Student: This site offers exposed strands with small hydrophobic patches among polar and charged groups. How does a helical binder cover it without stranding those groups away from water? The target is a peptidase S74 domain-containing protein.

Target: MNYPLFKGSVMGLLLGIASLTASAQKINEQELKVNVGKISNSTQHLKNLEPVTFQYDVNKYKHLKLPAGEQYGFMASNVQPEFPAMVYEASKVYEAGKNNAKVARYNEVQTENLIPVLVAAIKEQQAEIELLKKEVQLLKAKSK

Starting binder: DPSSREEKRKQLLSLLAEFIEEERRDEAAAADPEVDPAERQRAYLRAKTAQESIEEIRRMLAAL

Folding the sequences together gives this model.
Amino acid sequence: MNYPLFKGSVMGLLLGIASLTASAQKINEQELKVNVGKISNSTQHLKNLEPVTFQYDVNKYKHLKLPAGEQYGFMASNVQPEFPAMVYEASKVYEAGKNNAKVARYNEVQTENLIPVLVAAIKEQQAEIELLKKEVQLLKAKSK
Amino acid sequence: DPSSREEKRKQLLSLLAEFIEEERRDEAAAADPEVDPAERQRAYLRAKTAQESIEEIRRMLAAL
């Protein structure tokens, strides 16, 4: 009776060793992020947004696990013309009573991507303020 | 009730198949260089919500 049952997953051992050696991944940012470009015309687009407060109707949509209480944000219909990449159709499955699952589909806004746009708009407005200051000084120097 | 549970299982499996296909199509669109960049971003975001729905359906199935 010489059946070696200890051929033991040699694959399993090699896989285990590989897992230990590959536990961390450090990626150079310049390799990770490509086609980097400057954000421009931010003030022009942001002027058409209307910040709002709202509440999700969590009583009607209990199983969607939406945040309760007052939210700060934007209506998707307001954002879509200015930032179409930030408005998308979310979908969520929920239980709608006795042995019935349903799907809710609604537009959501990915508002965190507006933060860099806000910073760009602040910089645009600051540059415009500095240009206006120079124009005022030139006009004062020319007036009689 | 076994018959009630079986009806819910059938419904959930049908929804699961629909969302798996939706995720596949949205991921393909998000990766397609011929698709407009704004639509690629929207498709990427839709694929993420489809993935969340797939995970929820699997949890519902496991709870039967």

Tutor: It has to match greasy surfaces and supply hydrogen-bond partners. All structures and outcomes here are computed predictions, so real binding may differ. Positions up to 64 are the binder's, and higher numbers are the target's.

Student: Take K8D/R46W. In the first helix, K8 makes a salt bridge with E95 and lies against N99. In the second, R46 grazes Y88 and E89.

Tutor: This variant comes out behind the starting design in the prediction, with no reliable pose. Aspartate may repel E95, though the bulky tryptophan could also contribute.

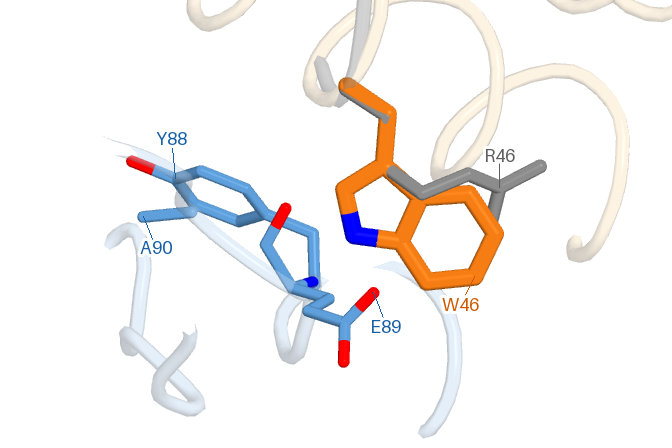
R46W near Y88, E89 and A90, with the variant laid onto the earlier pose, the old side chain gray, the new orange and target residues blue. Each close-up shows one of several predicted models, with close polar atoms joined by dashes; only those that persist from model to model count as bonds in the text.

Student: What about F19W/E56D? F19 in the first helix rests on S91, V93 and V103, while E56 in the second brushes V93.

Tutor: The calculation disfavors it and finds no convincing placement. Tryptophan may be too large for that patch.

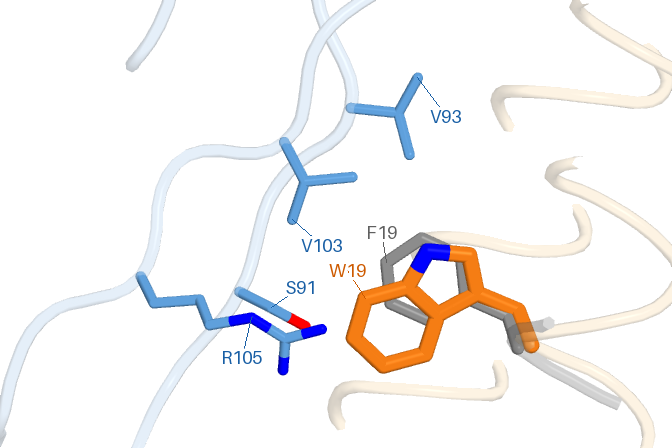
F19W beside S91, V93, V103 and R105.

Student: K8P/Q11Y/E22A changes the first helix. Besides K8's contacts, Q11 hydrogen-bonds to N100 and the A101 backbone, and E22 pairs with R105.

Tutor: The prediction is about level, so the starting design stays. Both salt bridges and the bonds to N99 and N100 go, while Y11 keeps the A101 bond. New contacts may compensate: E52 with K92, R46 with Y88, and S53 with the V93 backbone.

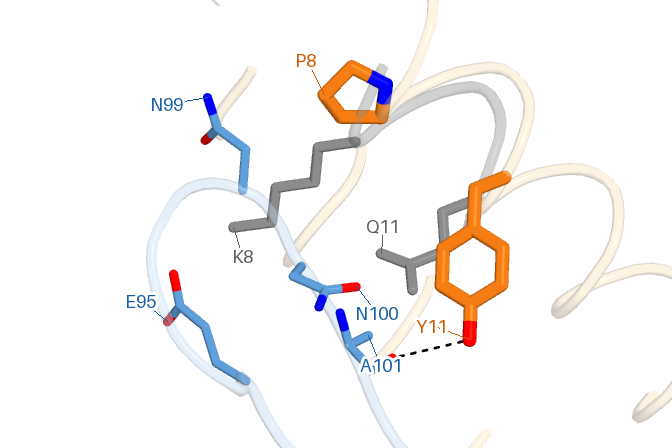
Q11Y and K8P with E95, N99, N100 and A101.

Student: And S4D/R42Y? S4, near the N-terminus, hydrogen-bonds to N99. R42 in the second helix bonds to the P84 backbone and touches A85.

Tutor: By the model, it is less likely to bind. The pose is uncertain, but tyrosine may be a poor substitute for a flexible, charged donor.

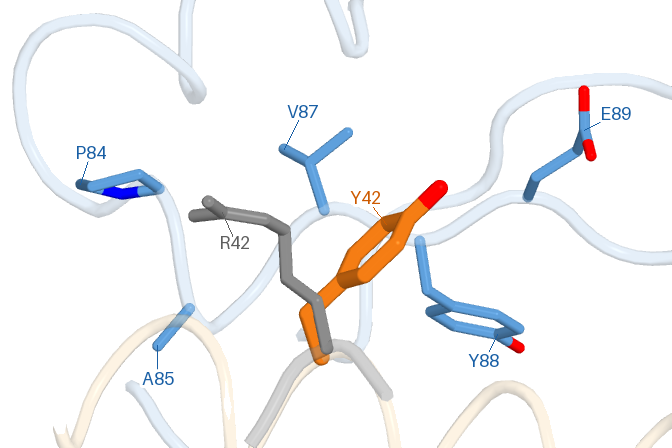
R42Y near P84, A85, V87 and Y88.

Student: In L12A/L45F, L12 only skims A101, while L45 in the second helix sits against Y88 and Q110.

Tutor: The modelled interface deteriorates, leaving no trustworthy pose. The ring may fit less well, or alanine may weaken the binder's own packing.

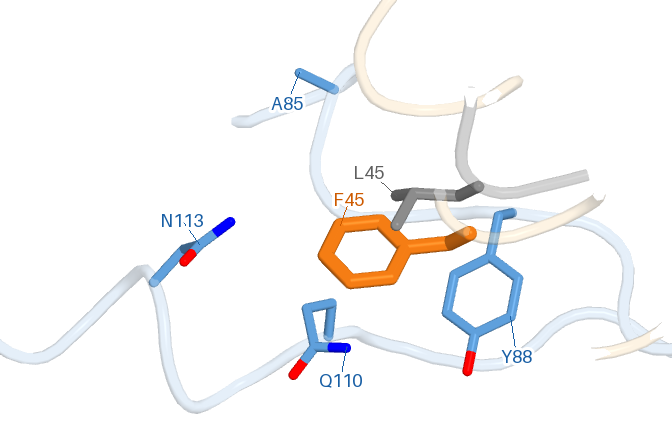
L45F with A85, Y88, Q110 and N113.

Student: Q11H/A38Y replaces the donor to N100 and A101, and the small second-helix residue touching A85.

Tutor: It falls behind in the prediction and lacks a settled pose. Tyrosine might crowd A85, but the edits cannot be separated.

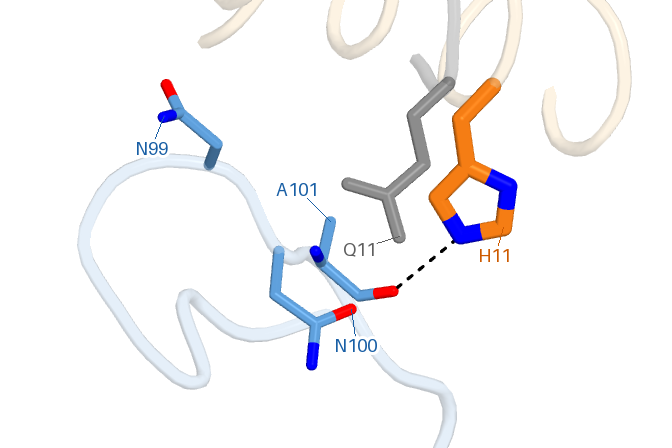
Q11H beside N99, N100 and A101.

Student: R42K/A50T changes the donor to P84 and a nearby alanine with no lasting target contact.

Tutor: The calculation has no real preference, and the starting design remains. K42 loses the hydrogen bond but lies along P84, A85 and V87, while T50 grazes S91. That bond appears dispensable.

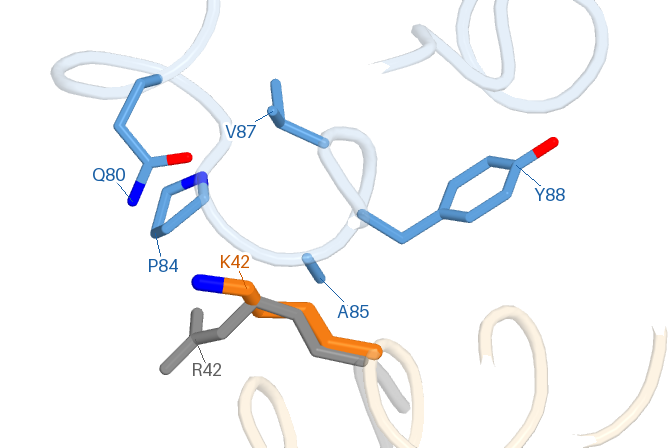
R42K with P84, A85, V87 and Y88.

Student: How does K8Y/F19Y/R42M fare? Those residues face E95, the V93 and V103 patch, and P84.

Tutor: It is disfavored by the calculation, with no dependable pose. Removing two positive charges or putting a hydroxyl against valines could each cost something.

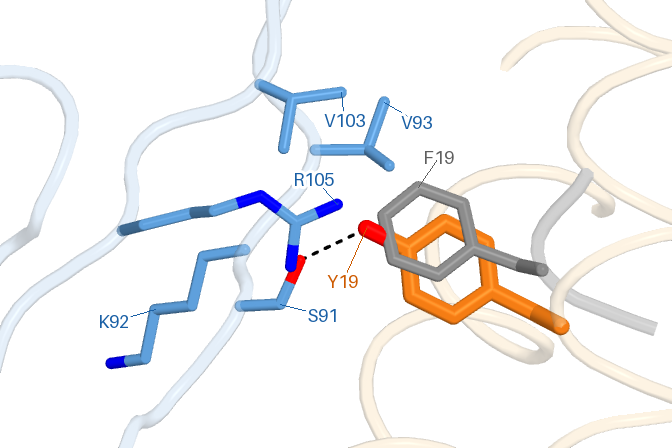
F19Y near S91, V93, V103 and R105.

Student: K8H/R42L also changes the partners of E95 and P84, but leaves F19 alone.

Tutor: Binding is less likely, by the model, and placement is unclear. Since K8P appears in a level variant, I suspect R42L more, without proof.

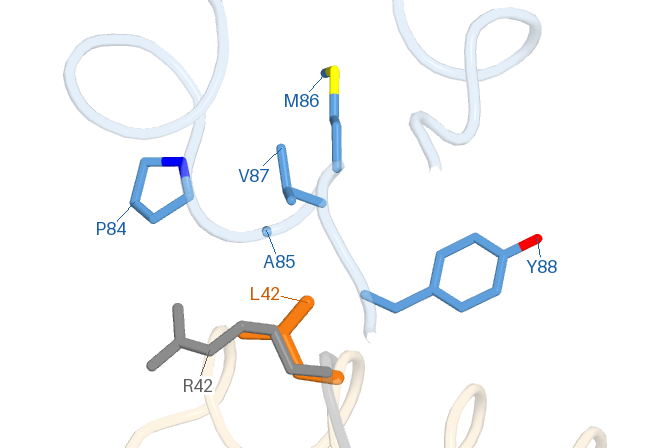
R42L beside P84, A85, V87 and Y88.

Student: What of L12I/L45R, at the light A101 contact and the leucine against Y88 and Q110?

Tutor: It comes out far behind in the prediction, with no credible pose. Burying a charge against Y88 is one plausible cause.

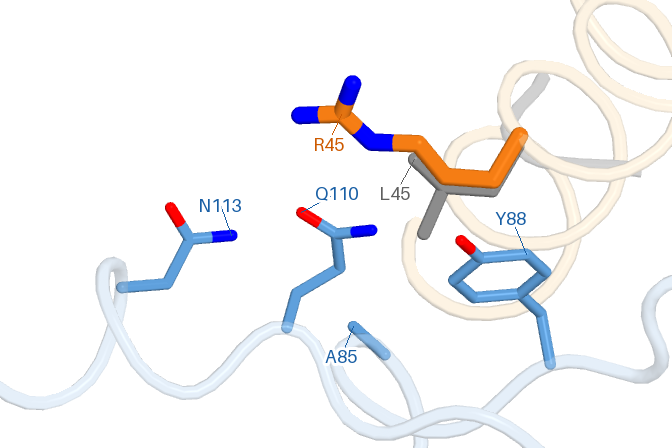
L45R with A85, Y88, Q110 and N113.

Student: F19Q/L45V/M60Y alters three hydrophobic contacts: F19 on the valines, L45 on Y88, and M60, late in the second helix, on V93 and Y94.

Tutor: The modelled interface deteriorates sharply, and no firm pose emerges. Polar glutamine and shorter valine probably cover their patches poorly.

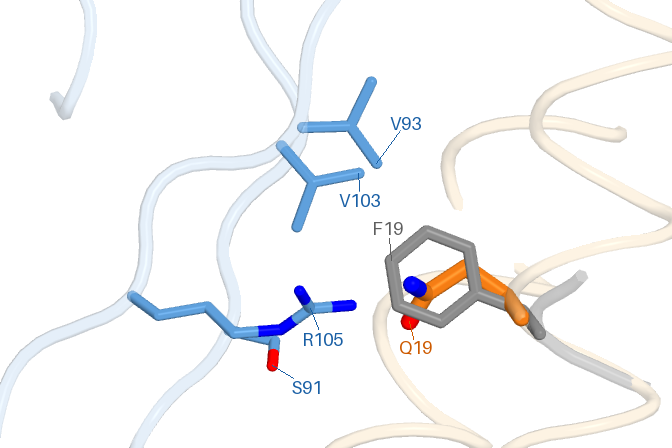
F19Q near S91, V93, V103 and R105.

Student: Q11N/F19M/E22D changes the residues meeting N100 and A101, the valine patch, and R105.

Tutor: The calculation favors it, making it the best design so far. N11 keeps the A101 backbone bond, M19 touches only V103, and D22 still pairs with R105. T49 leaves Y88 and bonds to the S91 backbone. A small shift in seating may help, but no single edit earns the credit.

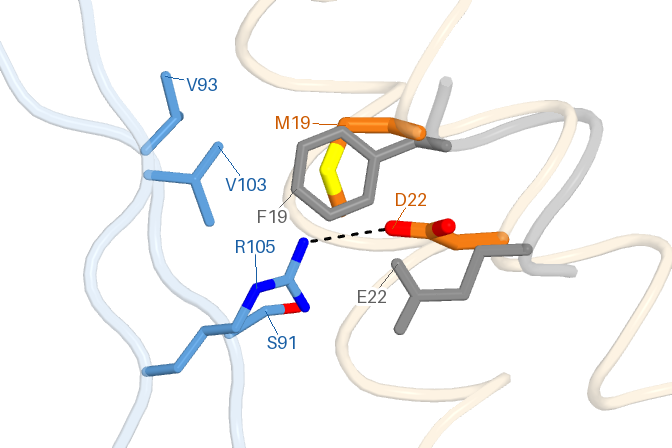
F19M and E22D with S91, V93, V103 and R105.

Student: On that design, consider L45F/M60F. L45 meets Y88 and Q110, and M60 now touches E95.

Tutor: This one is less likely to bind, by the model. F45 keeps both partners and F60 reaches V93 and E95, while R42 loses its packing on P84. The contacts do little to explain the decline.

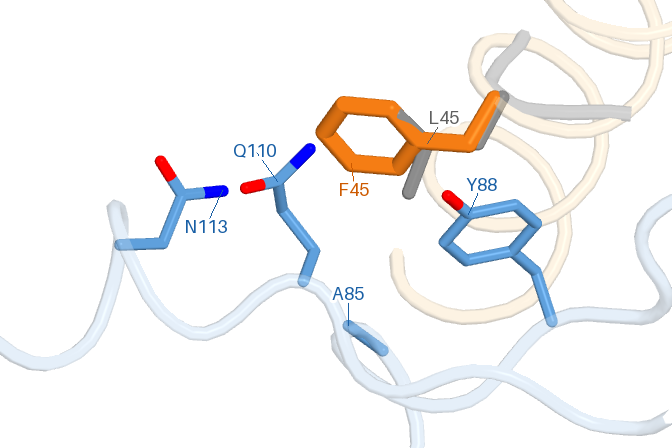
L45F beside A85, Y88, Q110 and N113.

Student: T49N/S53N sits mid-way along the second helix. T49 touches A90 and bonds to S91's side chain and backbone, and S53 bonds to that backbone too.

Tutor: The modelled interface improves, giving a new best design so far. N49 keeps those contacts and also packs against S91. N53 bonds to S91's side chain and the S91 and V93 backbones, and lies against K92 and V93. Asparagine's amide both donates and accepts hydrogen bonds, which probably suits an exposed strand edge.

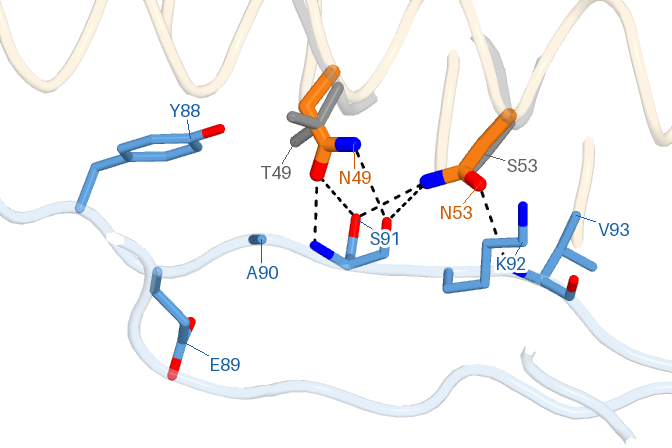
T49N and S53N along A90, S91, K92 and V93.

Student: With those carried forward, what about L45F/R46N? Both old residues now lean on Y88, and L45 also on Q110.

Tutor: The calculation strongly disfavors it and gives no secure pose. Changing both neighbors may disrupt the cover over Y88.

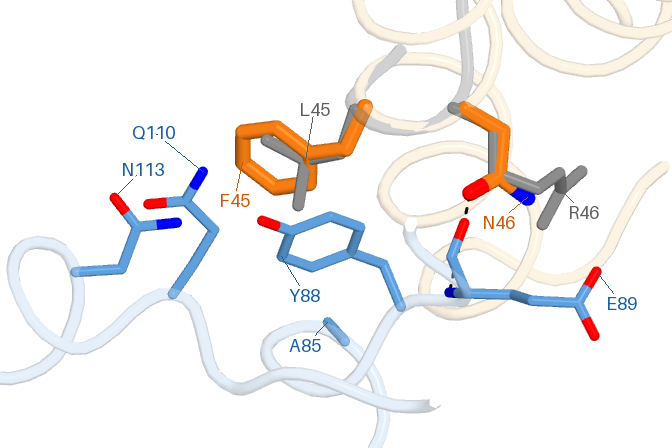
L45F and R46N near Y88, E89, Q110 and N113.

Student: Q41I/I57Y changes second-helix residues resting on A85 and V93, respectively.

Tutor: By the model, binding is much less likely. Both keep their partners, but N53 loses K92 and its V93 backbone bond. The tyrosine may push the helix away from the strand.

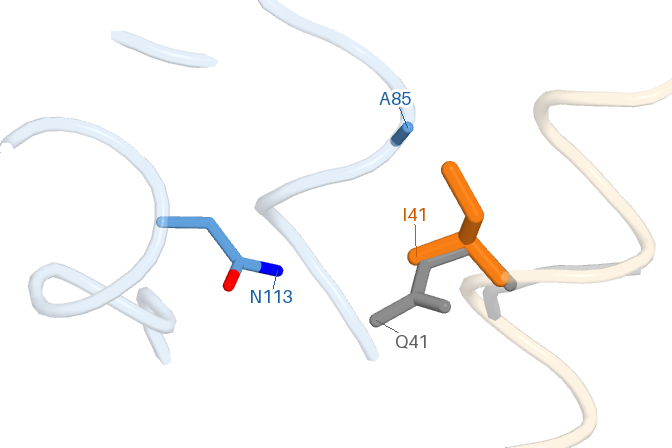
Q41I with A85 and N113.

Student: And S4Q/A38L, where S4 bonds to N99 and A38 touches A85?

Tutor: It lands far behind in the prediction. Q4 touches N99 without the bond, L38 reaches P84 and A85, and R42 trades V87 for P84. The lost bond or crowding at position 38 could be responsible.

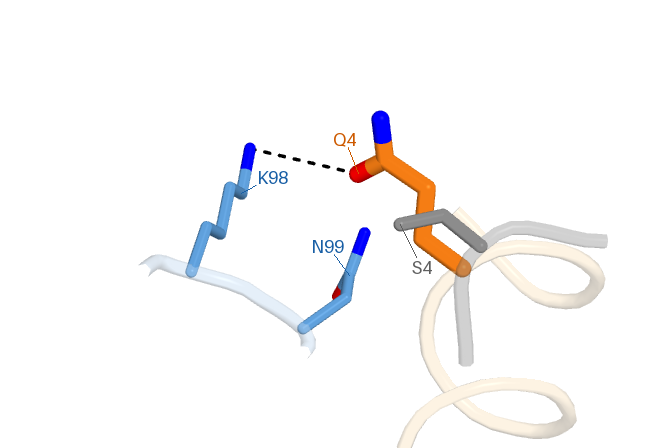
S4Q beside K98 and N99.

Student: A38G/L45H alters the A85 contact and the leucine on Y88 and Q110.

Tutor: The modelled interface deteriorates. G38 hardly reaches A85, H45 keeps both partners, and the D22–R105 bridge and N53–K92 contact disappear. Glycine may loosen the helix, and histidine is more polar than leucine.

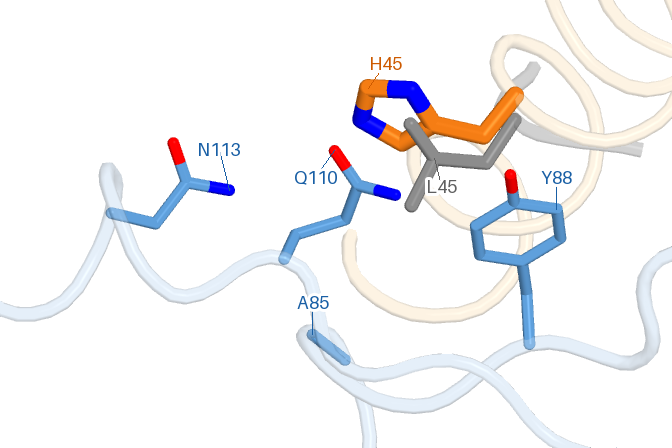
L45H with A85, Y88, Q110 and N113.

Student: M19F/D22E restores two starting residues. At present M19 touches V103 and D22 pairs with R105.

Tutor: It comes out ahead in the prediction and is kept. F19 covers S91 as well as V103, and E22 holds the salt bridge, although N53 loses K92. The ring may fill the patch better, or glutamate may reach R105 more easily.

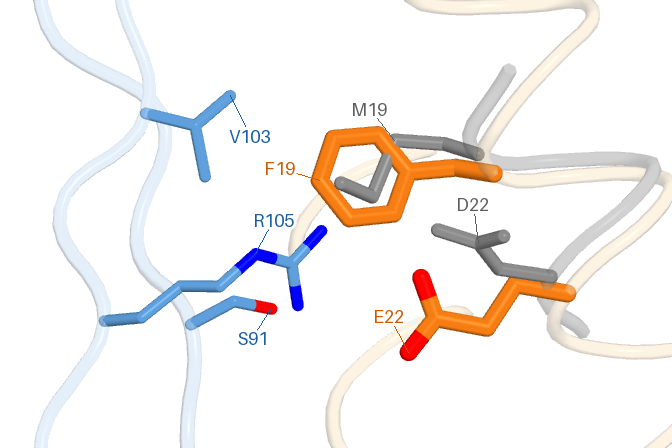
M19F and D22E with S91, V103 and R105.

Student: Which design is best overall?

Tutor: This one, which differs from the start by Q11N/T49N/S53N. It is far more likely to bind, by the model, and its predicted interface is confident.

Final binder: DPSSREEKRKNLLSLLAEFIEEERRDEAAAADPEVDPAERQRAYLRAKNAQENIEEIRRMLAAL

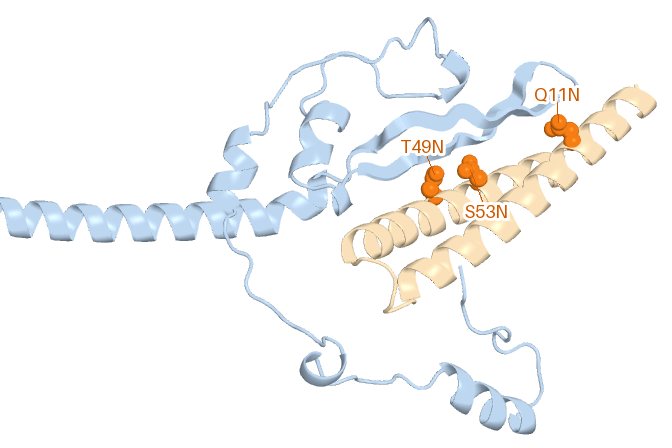
The whole final complex, with the target pale blue, the binder pale orange and side chains differing from the start as orange spheres.

Student: What does this target want from a binder?

Tutor: The predictions favor asparagines at 49 and 53, together hydrogen-bonding along the strand at S91 and V93. Around them they favor hydrophobic cover: F19 on V103, L45 on Y88, and I57 and M60 on V93. Near P84 and A85, they favor alanine at 38 and a long, positive side chain at 42. In the first helix, S4 bonds to N99, and N11 to N100 and A101. K8 and E22 supply salt bridges, though a variant lacking both stays level.

The calculation disfavors variants that replace L45, enlarge A38, or put tryptophan, tyrosine or glutamine at 19, as well as those with aromatic rings at 42, 57 or 60. Every variant combines edits, so these are patterns rather than verdicts on single residues.